Student: The target is an SHSP (small heat shock protein) domain-containing protein from unclassified Gemmatimonadota: MAHGRPVGFVASPKWKPPTDIYETAGEFVLHMDIAGMRAEDFSVEFADGILTISGERTPRREGKRHYHAMEVQVGPFERRFRVPVPVNPSSIHASYEHGFLEVRLTKIPDRRSGPQSVKVT

The starting minibinder is: SRIPAAYHGGMADDMAEFEYAHMKFRLEESSGEEKERLKREFREKIKEYPENAEEMERLIEEQ

The two are predicted to dock like this:
């Protein structure tokens, strides 16, 4: 059970990987700590302005059953982020090194949002 | 250079995370009349994120 037995709580199975997000003039960058996984254990998807990162970290239970502390979160996770400006979907790149997933999203340049001169005819 | 600070694990709604970072980035790069315009614009945008409105309003007021 959860905290004792939940009184209406029905599985909240997903943990939330720690995540940093920052922005520059040209892109958003996301760093997520999902240490202990392989690249095939998670997915990065972008659709309808939503970046979705999901996967499952498998518990390490083999050969050891007597923990004094069990703080490493495991199991499925899913985080969904709304991207507030247009990005080029084909520019989205993900890399995974040293247990950190990095996702970069290149912003679409503002095409002509500034003042426009009006021709006089 | 004013690079936006990394943001770690603070929003009640994941959907708000990029918006918060974007608001911070835009406000930190702005000044004068543009900054005041952005504050008004973002106060309207915050209504889309009711679970995070207090934190987002605080960000705006700190600018």
């Amino acid at each position: 059970m959860a905290h004792g037995r939940p009184v209406g709580f029905v599985a909240s199975p997903k943990w939330k990987p720690p995540t940093d997000i920052y922005e520059t003039a040209g892109e958003f960058v996301l760093h997520m700590d999902i240490a202990g996984m392989r690249a095939e254990d998670f997915s990065v998807e972008f659709a309808d302005g939503i970046l979705t990162i999901s996967g499952e970290r498998t518990p390490r239970r083999e050969g050891k059953r007597h923990y004094h502390a069990m703080e490493v979160q495991v199991g499925p996770f899913e985080r969904r982020f709304r991207v507030p400006v247009p990005v080029n979907p084909s520019s989205i790149h993900a890399s995974y090194e040293h247990g950190f997933l990095e996702v970069r999203l290149t912003k679409i340049p503002d095409r002509r949002s500034g003042p426009q001169s009006v021709k006089v005819t | 250079s004013r690079i936006p600070a990394a943001y770690h694990g603070g929003m009640a709604d994941d959907m708000a995370e990029f918006e918060y970072a974007h608001m911070k980035f835009r406000l930190e790069e702005s000044s004068g009349e543009e900054k005041e315009r952005l504050k008004r614009e973002f106060r309207e945008k915050i209504k889309e994120y009711p679970e995070n409105a207090e934190e987002m309003e605080r960000l705006i007021e700190e600018q």

How does it sit?

Tutor: All structures and binding effects here are computed, and none comes from an experiment. A short binder strand pairs through Tyr7 with target Ile21, and binder His8 hydrogen-bonds to target Asp20. From the first helix, Phe18 rests in a hydrophobic patch including target Ile21, Phe28, Leu30 and Phe81, flanked by binder Met15 and His22. Binder Asp14 and Glu17 form salt bridges with target Arg79, while binder Phe25 lies against target Glu23, Thr24 and Ala25.

Student: What happens with E17M and F25N in the binder?

Tutor: Computed binding goes down. Met17 still touches target Ile21 and Phe81 but cannot form the salt bridge to Arg79. The smaller, polar Asn25 only grazes target Glu23, giving up the loop at Thr24 and Ala25. Either loss could be responsible.

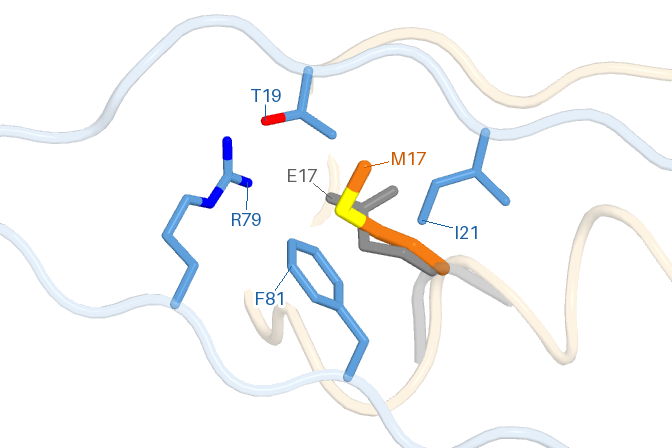
E17M beside target Ile21, Arg79 and Phe81, with the old side chain gray, the new one orange and target residues blue. Here and below, any dashes link polar atoms that lie close in one sampled model; the text goes by what most predictions agree on, which may be fewer bonds.

Student: And M15D with E17S?

Tutor: This mutant is expected to be a weaker binder. Met15 lies across target Ile50, Arg80, Phe81 and Arg82, whereas Asp15 merely brushes the arginines. Ser17 keeps target Phe81 but loses Ile21 and Arg79. Short polar side chains probably leave too much surface uncovered.

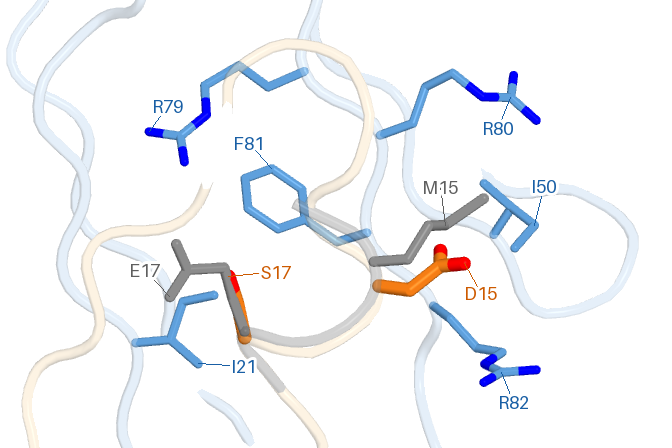
M15D and E17S with target Ile21, Ile50 and Arg79 through Arg82.

Student: What about G10N and A21V?

Tutor: The modelled interface improves, and this mutant becomes the parent sequence. Ala21 hardly reaches the target, while the larger Val21 settles against target Ile21 and Tyr22. Loop position 10 makes no lasting contact either way, though neighboring Met11 gains a backbone hydrogen bond to target Lys16. Better filling by valine is plausible, but both substitutions may contribute.

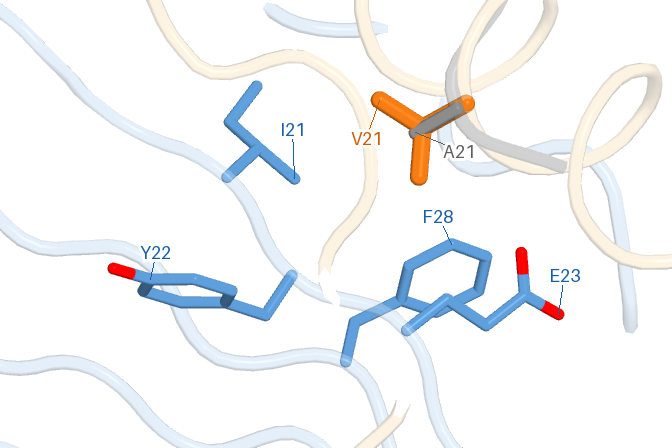
A21V near target Ile21, Tyr22, Glu23 and Phe28.

Student: How do Y7K and D14W fare?

Tutor: They are strongly disfavored by the calculation, which finds no reliable bound arrangement. In the parent sequence, Tyr7 lightly touches target Thr19 and Asp20, and Asp14 bridges target Lys16 and Arg79. Tryptophan removes that negative charge and adds bulk, a likely cost, although the strand substitution may also matter.

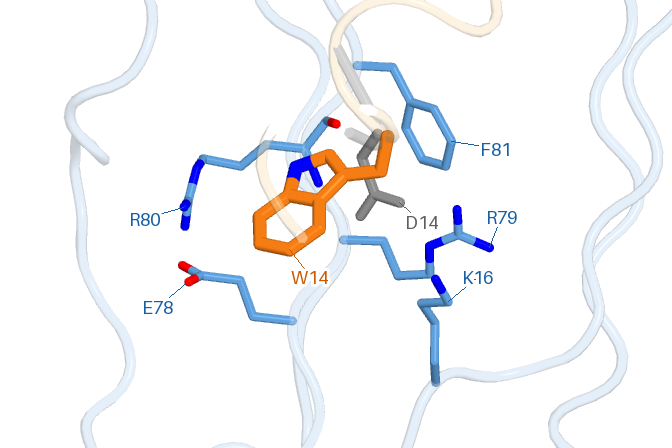
D14W among target Lys16, Arg79 and Phe81.

Student: Suppose we take A6L and F18W.

Tutor: Computed binding falls sharply, and the binder cannot be placed with confidence. Ala6 only skims target Ile21, but Phe18 is surrounded by hydrophobic target side chains. Tryptophan's double ring may be too large there, though Leu6 could also disturb the strand.

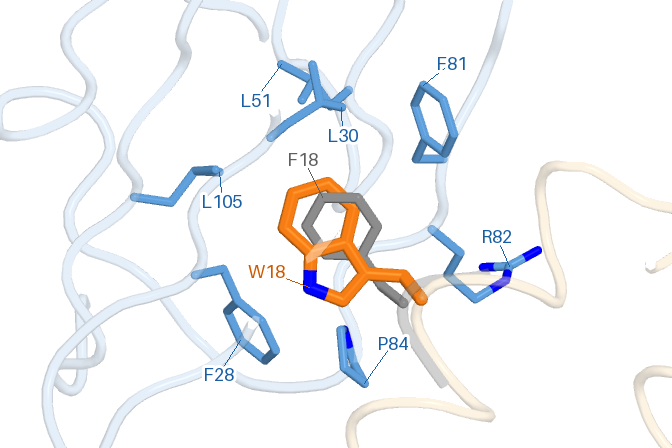
F18W with target Phe28, Leu30, Leu51, Phe81 and Leu105.

Student: What do F18P and V21N do?

Tutor: The modelled interface deteriorates badly, leaving no dependable pose. Proline removes the ring from the hydrophobic patch and tends to break helices. Asparagine puts a polar amide where valine meets target Ile21 and Tyr22. Both seem poorly suited to this surface.

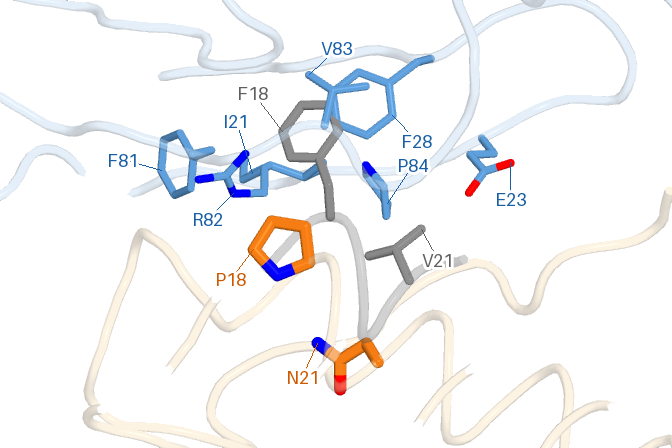
F18P and V21N near target Ile21, Phe28, Phe81 and Pro84.

Student: And E19K with E48M?

Tutor: The mutant is expected to be a much weaker binder, with no convincing placement. Glu19 sits at the margin near target Arg82 and Pro84, and Glu48, on the second helix, forms a salt bridge with that arginine. Removing both acids and adding a lysine may turn attraction into repulsion.

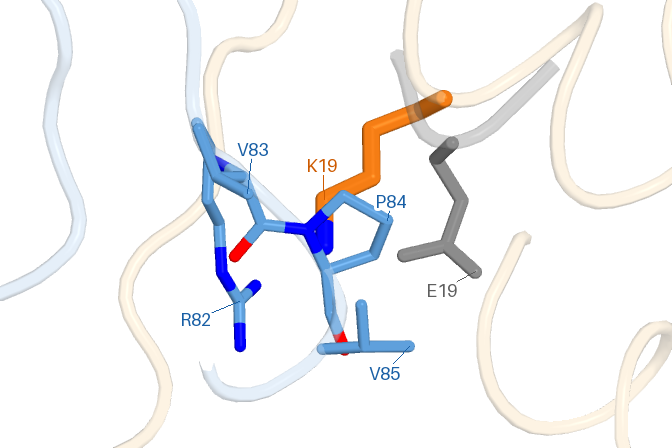
E19K laid onto the parent pose, beside target Arg82 through Val85.

Student: What about M15D paired with F25R?

Tutor: The calculation strongly disfavors it and settles on no clear pose. The parent's Met15 covers target Ile50, Arg80 and Arg82, and its Phe25 covers Glu23 through Ala25. Both hydrophobic side chains become charged, which may loosen the helix at either end of its contact.

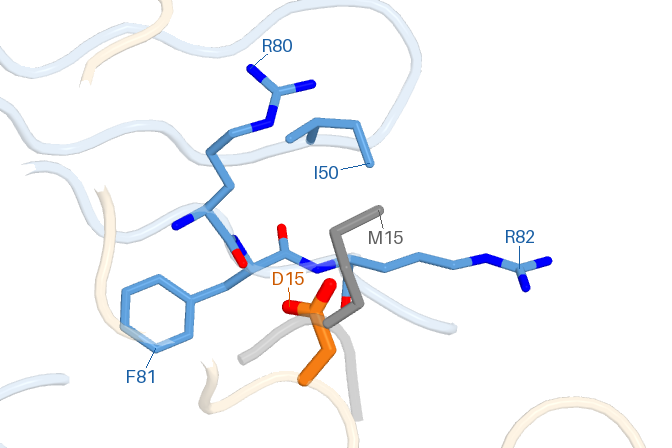
M15D laid onto the parent pose, with target Ile50, Arg80, Phe81 and Arg82.

Student: How about D14K and F25T?

Tutor: Computed binding drops steeply, and the placement is uncertain. Lysine brings positive charge to where aspartate pairs with target Lys16 and Arg79, so repulsion is likely. Threonine also offers the target's Thr24 and Ala25 much less surface than phenylalanine does.

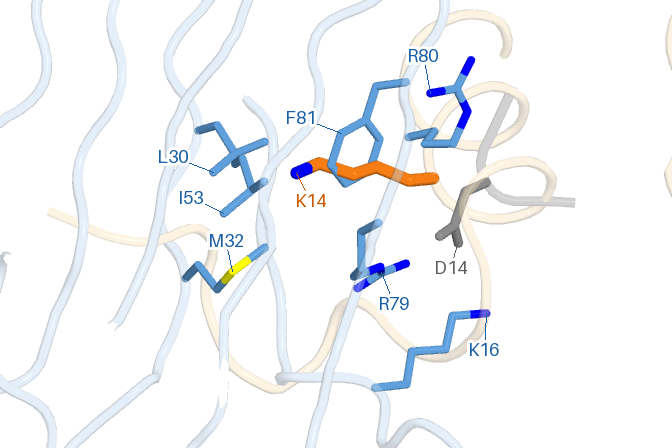
D14K laid onto the parent pose, near target Lys16, Arg79 and Phe81.

Student: What comes of E17M with N52A?

Tutor: This pair is favored by the calculation and joins the parent sequence. Met17 gives up the salt bridge to target Arg79, keeps Phe81 and adds Ile21, so a flexible hydrophobic chain seems to suit the spot. Position 52, on the third helix, has no stable target contact, though alanine could help the fold. In hindsight, F25N is the likelier culprit in the earlier E17M mutant, but the backgrounds differ.

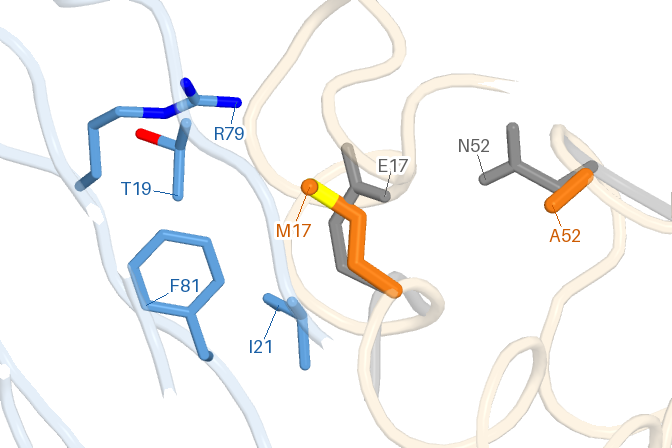
E17M and N52A, with target Thr19, Ile21, Arg79 and Phe81.

Student: And E19V with F25R?

Tutor: The modelled interface deteriorates. Val19 adds target Arg82 to the existing Pro84 contact, and Arg25 still lies along Glu23, Thr24 and Ala25. However, its positive charge comes close to target Lys107, and binder Phe18 loses target Val83. Either may outweigh the gain.

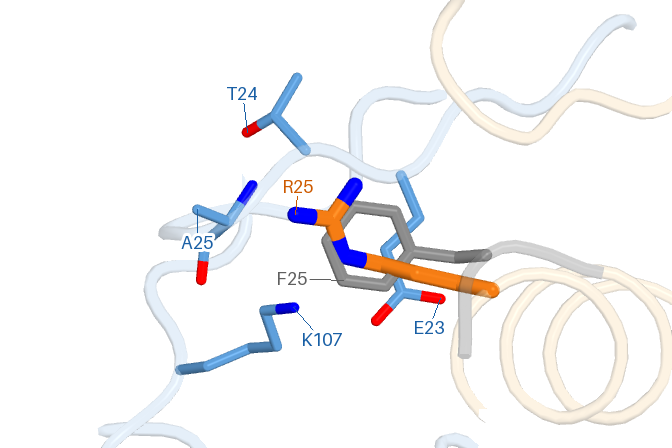
F25R beside target Glu23, Thr24, Ala25 and Lys107.

Student: What do P4V and E28R give?

Tutor: The mutant is expected to be a stronger binder, so both substitutions enter the parent sequence. Pro4 makes no lasting contact and has no backbone NH to donate. Val4 forms a backbone hydrogen bond with target Glu23, extending the strand pairing, and binder Ile3 now meets target Tyr22 as Val21 leaves it. The longer pairing is a plausible cause, though Arg28, without a stable target contact, could act indirectly.

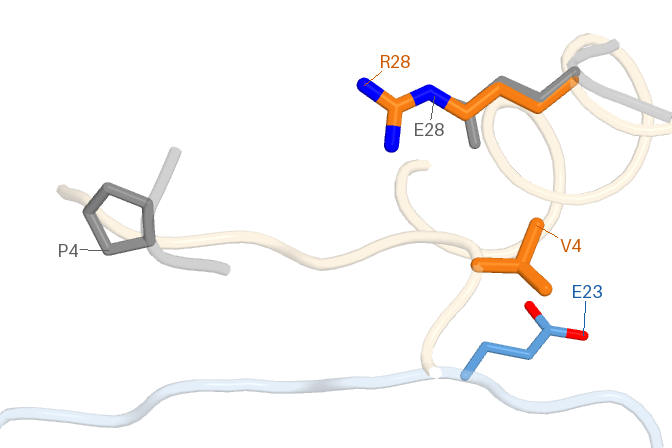
P4V and E28R with target Glu23, the old binder laid onto the new pose.

Student: How do Y7A and F18Y fare?

Tutor: Computed binding goes down a long way, with no trustworthy pose. Tyr7 bonds to target Ile21 through its backbone, which alanine could do, but alanine favors strands less. Tyr18 would push a hydroxyl into the hydrophobic patch, perhaps with nothing to hydrogen-bond to.

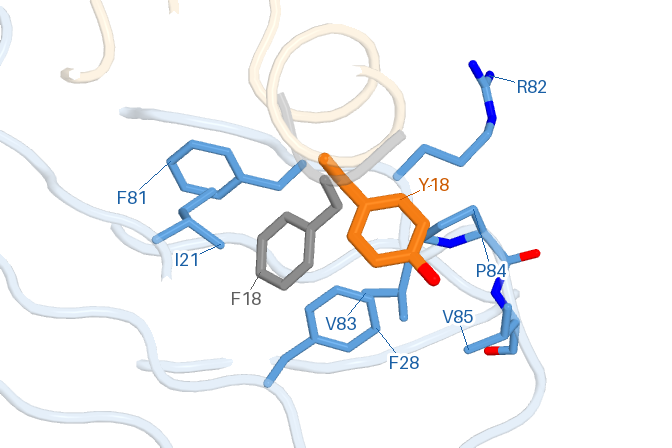
F18Y laid onto the parent pose, among target Ile21, Phe28, Phe81 and Pro84.

Student: What about M17N and V21L?

Tutor: They are heavily disfavored by the calculation. Met17 touches target Ile21 and Phe81, and Val21 touches Ile21 and Glu23, but neither replacement holds a contact. Binder His8 also lets go of target Asp20 and Tyr22. Asparagine may be too short and polar, or leucine the wrong shape.

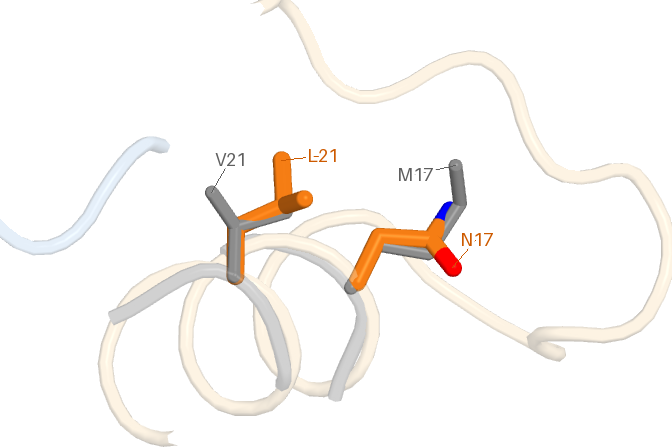
V21L and M17N, the old binder laid onto the new pose, with no target residue near enough to draw.

Student: And V21A with F25R?

Tutor: The modelled interface deteriorates severely. Ala21 loses target Ile21 and scarcely reaches Glu23. Arg25 gains a salt bridge with target Glu23 but leaves Thr24 and Ala25 and sits near Lys107. Binder His22 loses its hydrogen bonds to that same glutamate, so the new ion pair appears a poor exchange.

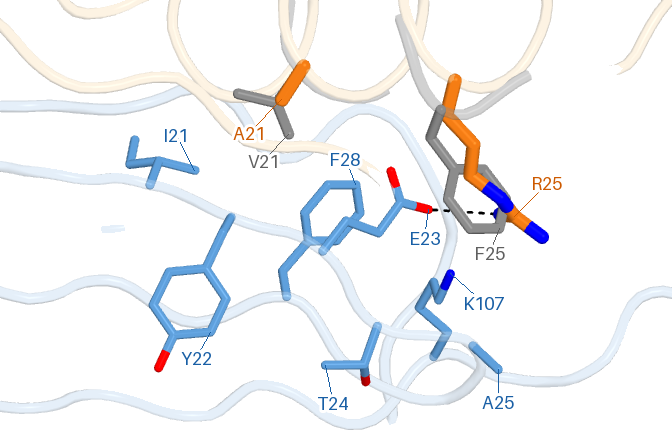
F25R and V21A with target Ile21 through Ala25, Phe28 and Lys107.

Student: Suppose we take M17F and F25K.

Tutor: A far weaker binder is expected, with no well-defined pose. A rigid ring may not fit where methionine bends against target Ile21 and Phe81. Lysine, meanwhile, replaces the ring covering the target's Thr24 and Ala25 with a positive charge that Lys107 could repel.

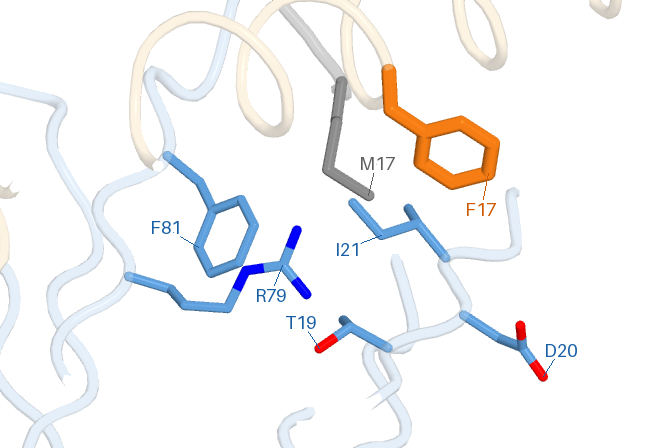
M17F laid onto the parent pose, near target Thr19, Ile21, Arg79 and Phe81.

Student: What happens with M15D and H22Y?

Tutor: Computed binding falls substantially. Of methionine's target partners, Asp15 keeps only Arg82. Tyr22 in the binder retains target Phe28, Pro84, Val85 and the backbone hydrogen bond to Glu23, but loses histidine's other hydrogen bond and its packing against that glutamate. Both losses may count.

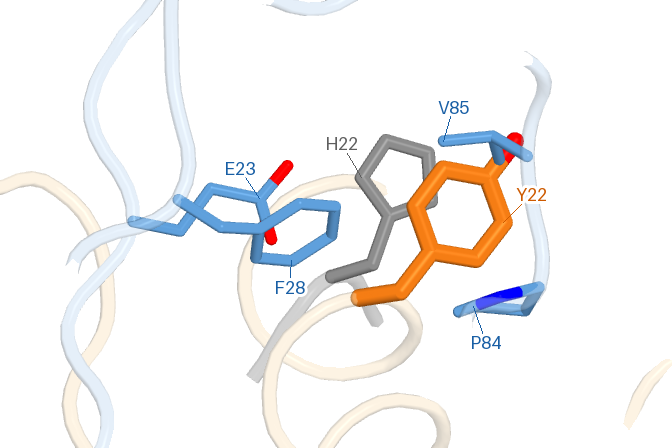
H22Y with target Glu23, Phe28, Pro84 and Val85.

Student: How about H8Y and V21A?

Tutor: The calculation disfavors this mutant by a wide margin. His8 hydrogen-bonds to target Asp20 and rests against Tyr22, whereas Tyr8 only brushes Arg79. Ala21 makes just faint contact with target Ile21 and Glu23. Loop and helix both seem to lose their hold.

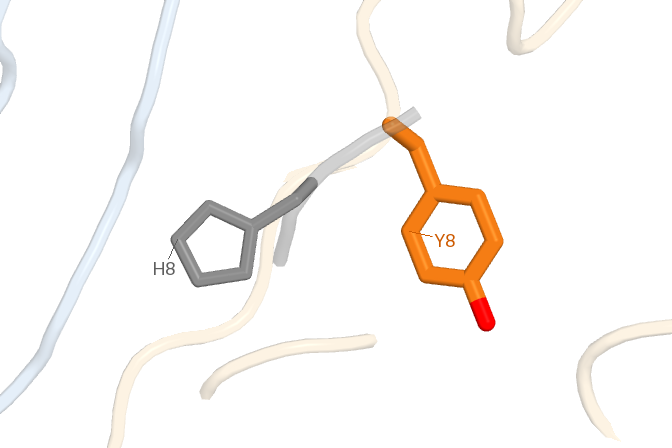
H8Y, the old binder laid onto the new pose, with no target residue near enough to draw.

Student: And I3S with M15D?

Tutor: Computed binding goes down. Ser3 loses isoleucine's contact with target Tyr22 and only skims Glu23 and Thr24, while binder Val4 loses its backbone hydrogen bond. Asp15 again keeps just target Arg82, suggesting that opposite charge cannot replace methionine's coverage of Ile50 and Phe81.

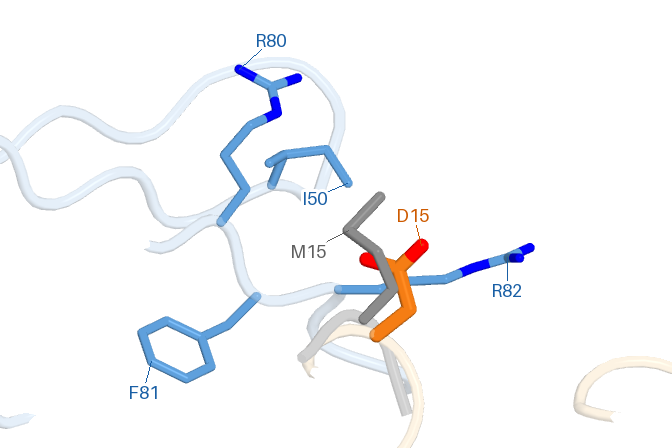
M15D beside target Ile50, Arg80, Phe81 and Arg82.

Student: Which design comes out best overall?

Tutor: The one carrying P4V, G10N, E17M, A21V, E28R and N52A. It has a confidently modelled interface and is expected to be a much stronger binder than the start: SRIVAAYHGNMADDMAMFEYVHMKFRLRESSGEEKERLKREFREKIKEYPEAAEEMERLIEEQ

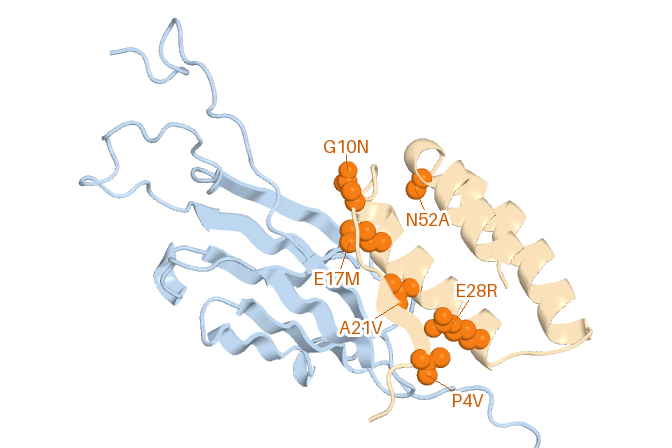
The final complex, with the target pale blue, the binder pale orange and side chains that differ from the start as orange spheres.

Student: So what does this target want from a binder?

Tutor: The substitutions come in pairs, so each preference is an inference. The predictions favor a strand paired with target Ile21 and Glu23, with valine rather than proline at binder position 4, Tyr7 retained, Ile3 against target Tyr22 and His8 bonded to target Asp20.

On the helix, they favor Phe18 in the hydrophobic patch, supported by flexible Met15 and Met17 and compact Val21. Binder His22 hydrogen-bonds to target Glu23, and binder Phe25 covers the adjoining loop. Acidic side chains suit the rim, with binder Asp14 facing target Lys16 and Arg79, and binder Glu19 and Glu48 near target Arg82.

The predictions advise against enlarging or adding a hydroxyl to Phe18, placing short polar residues at binder positions 15, 17, 21 or 25, shrinking Val21, and swapping either interface histidine for tyrosine. They also disfavor positive charge facing target Lys16, Arg79, Arg82 or Lys107.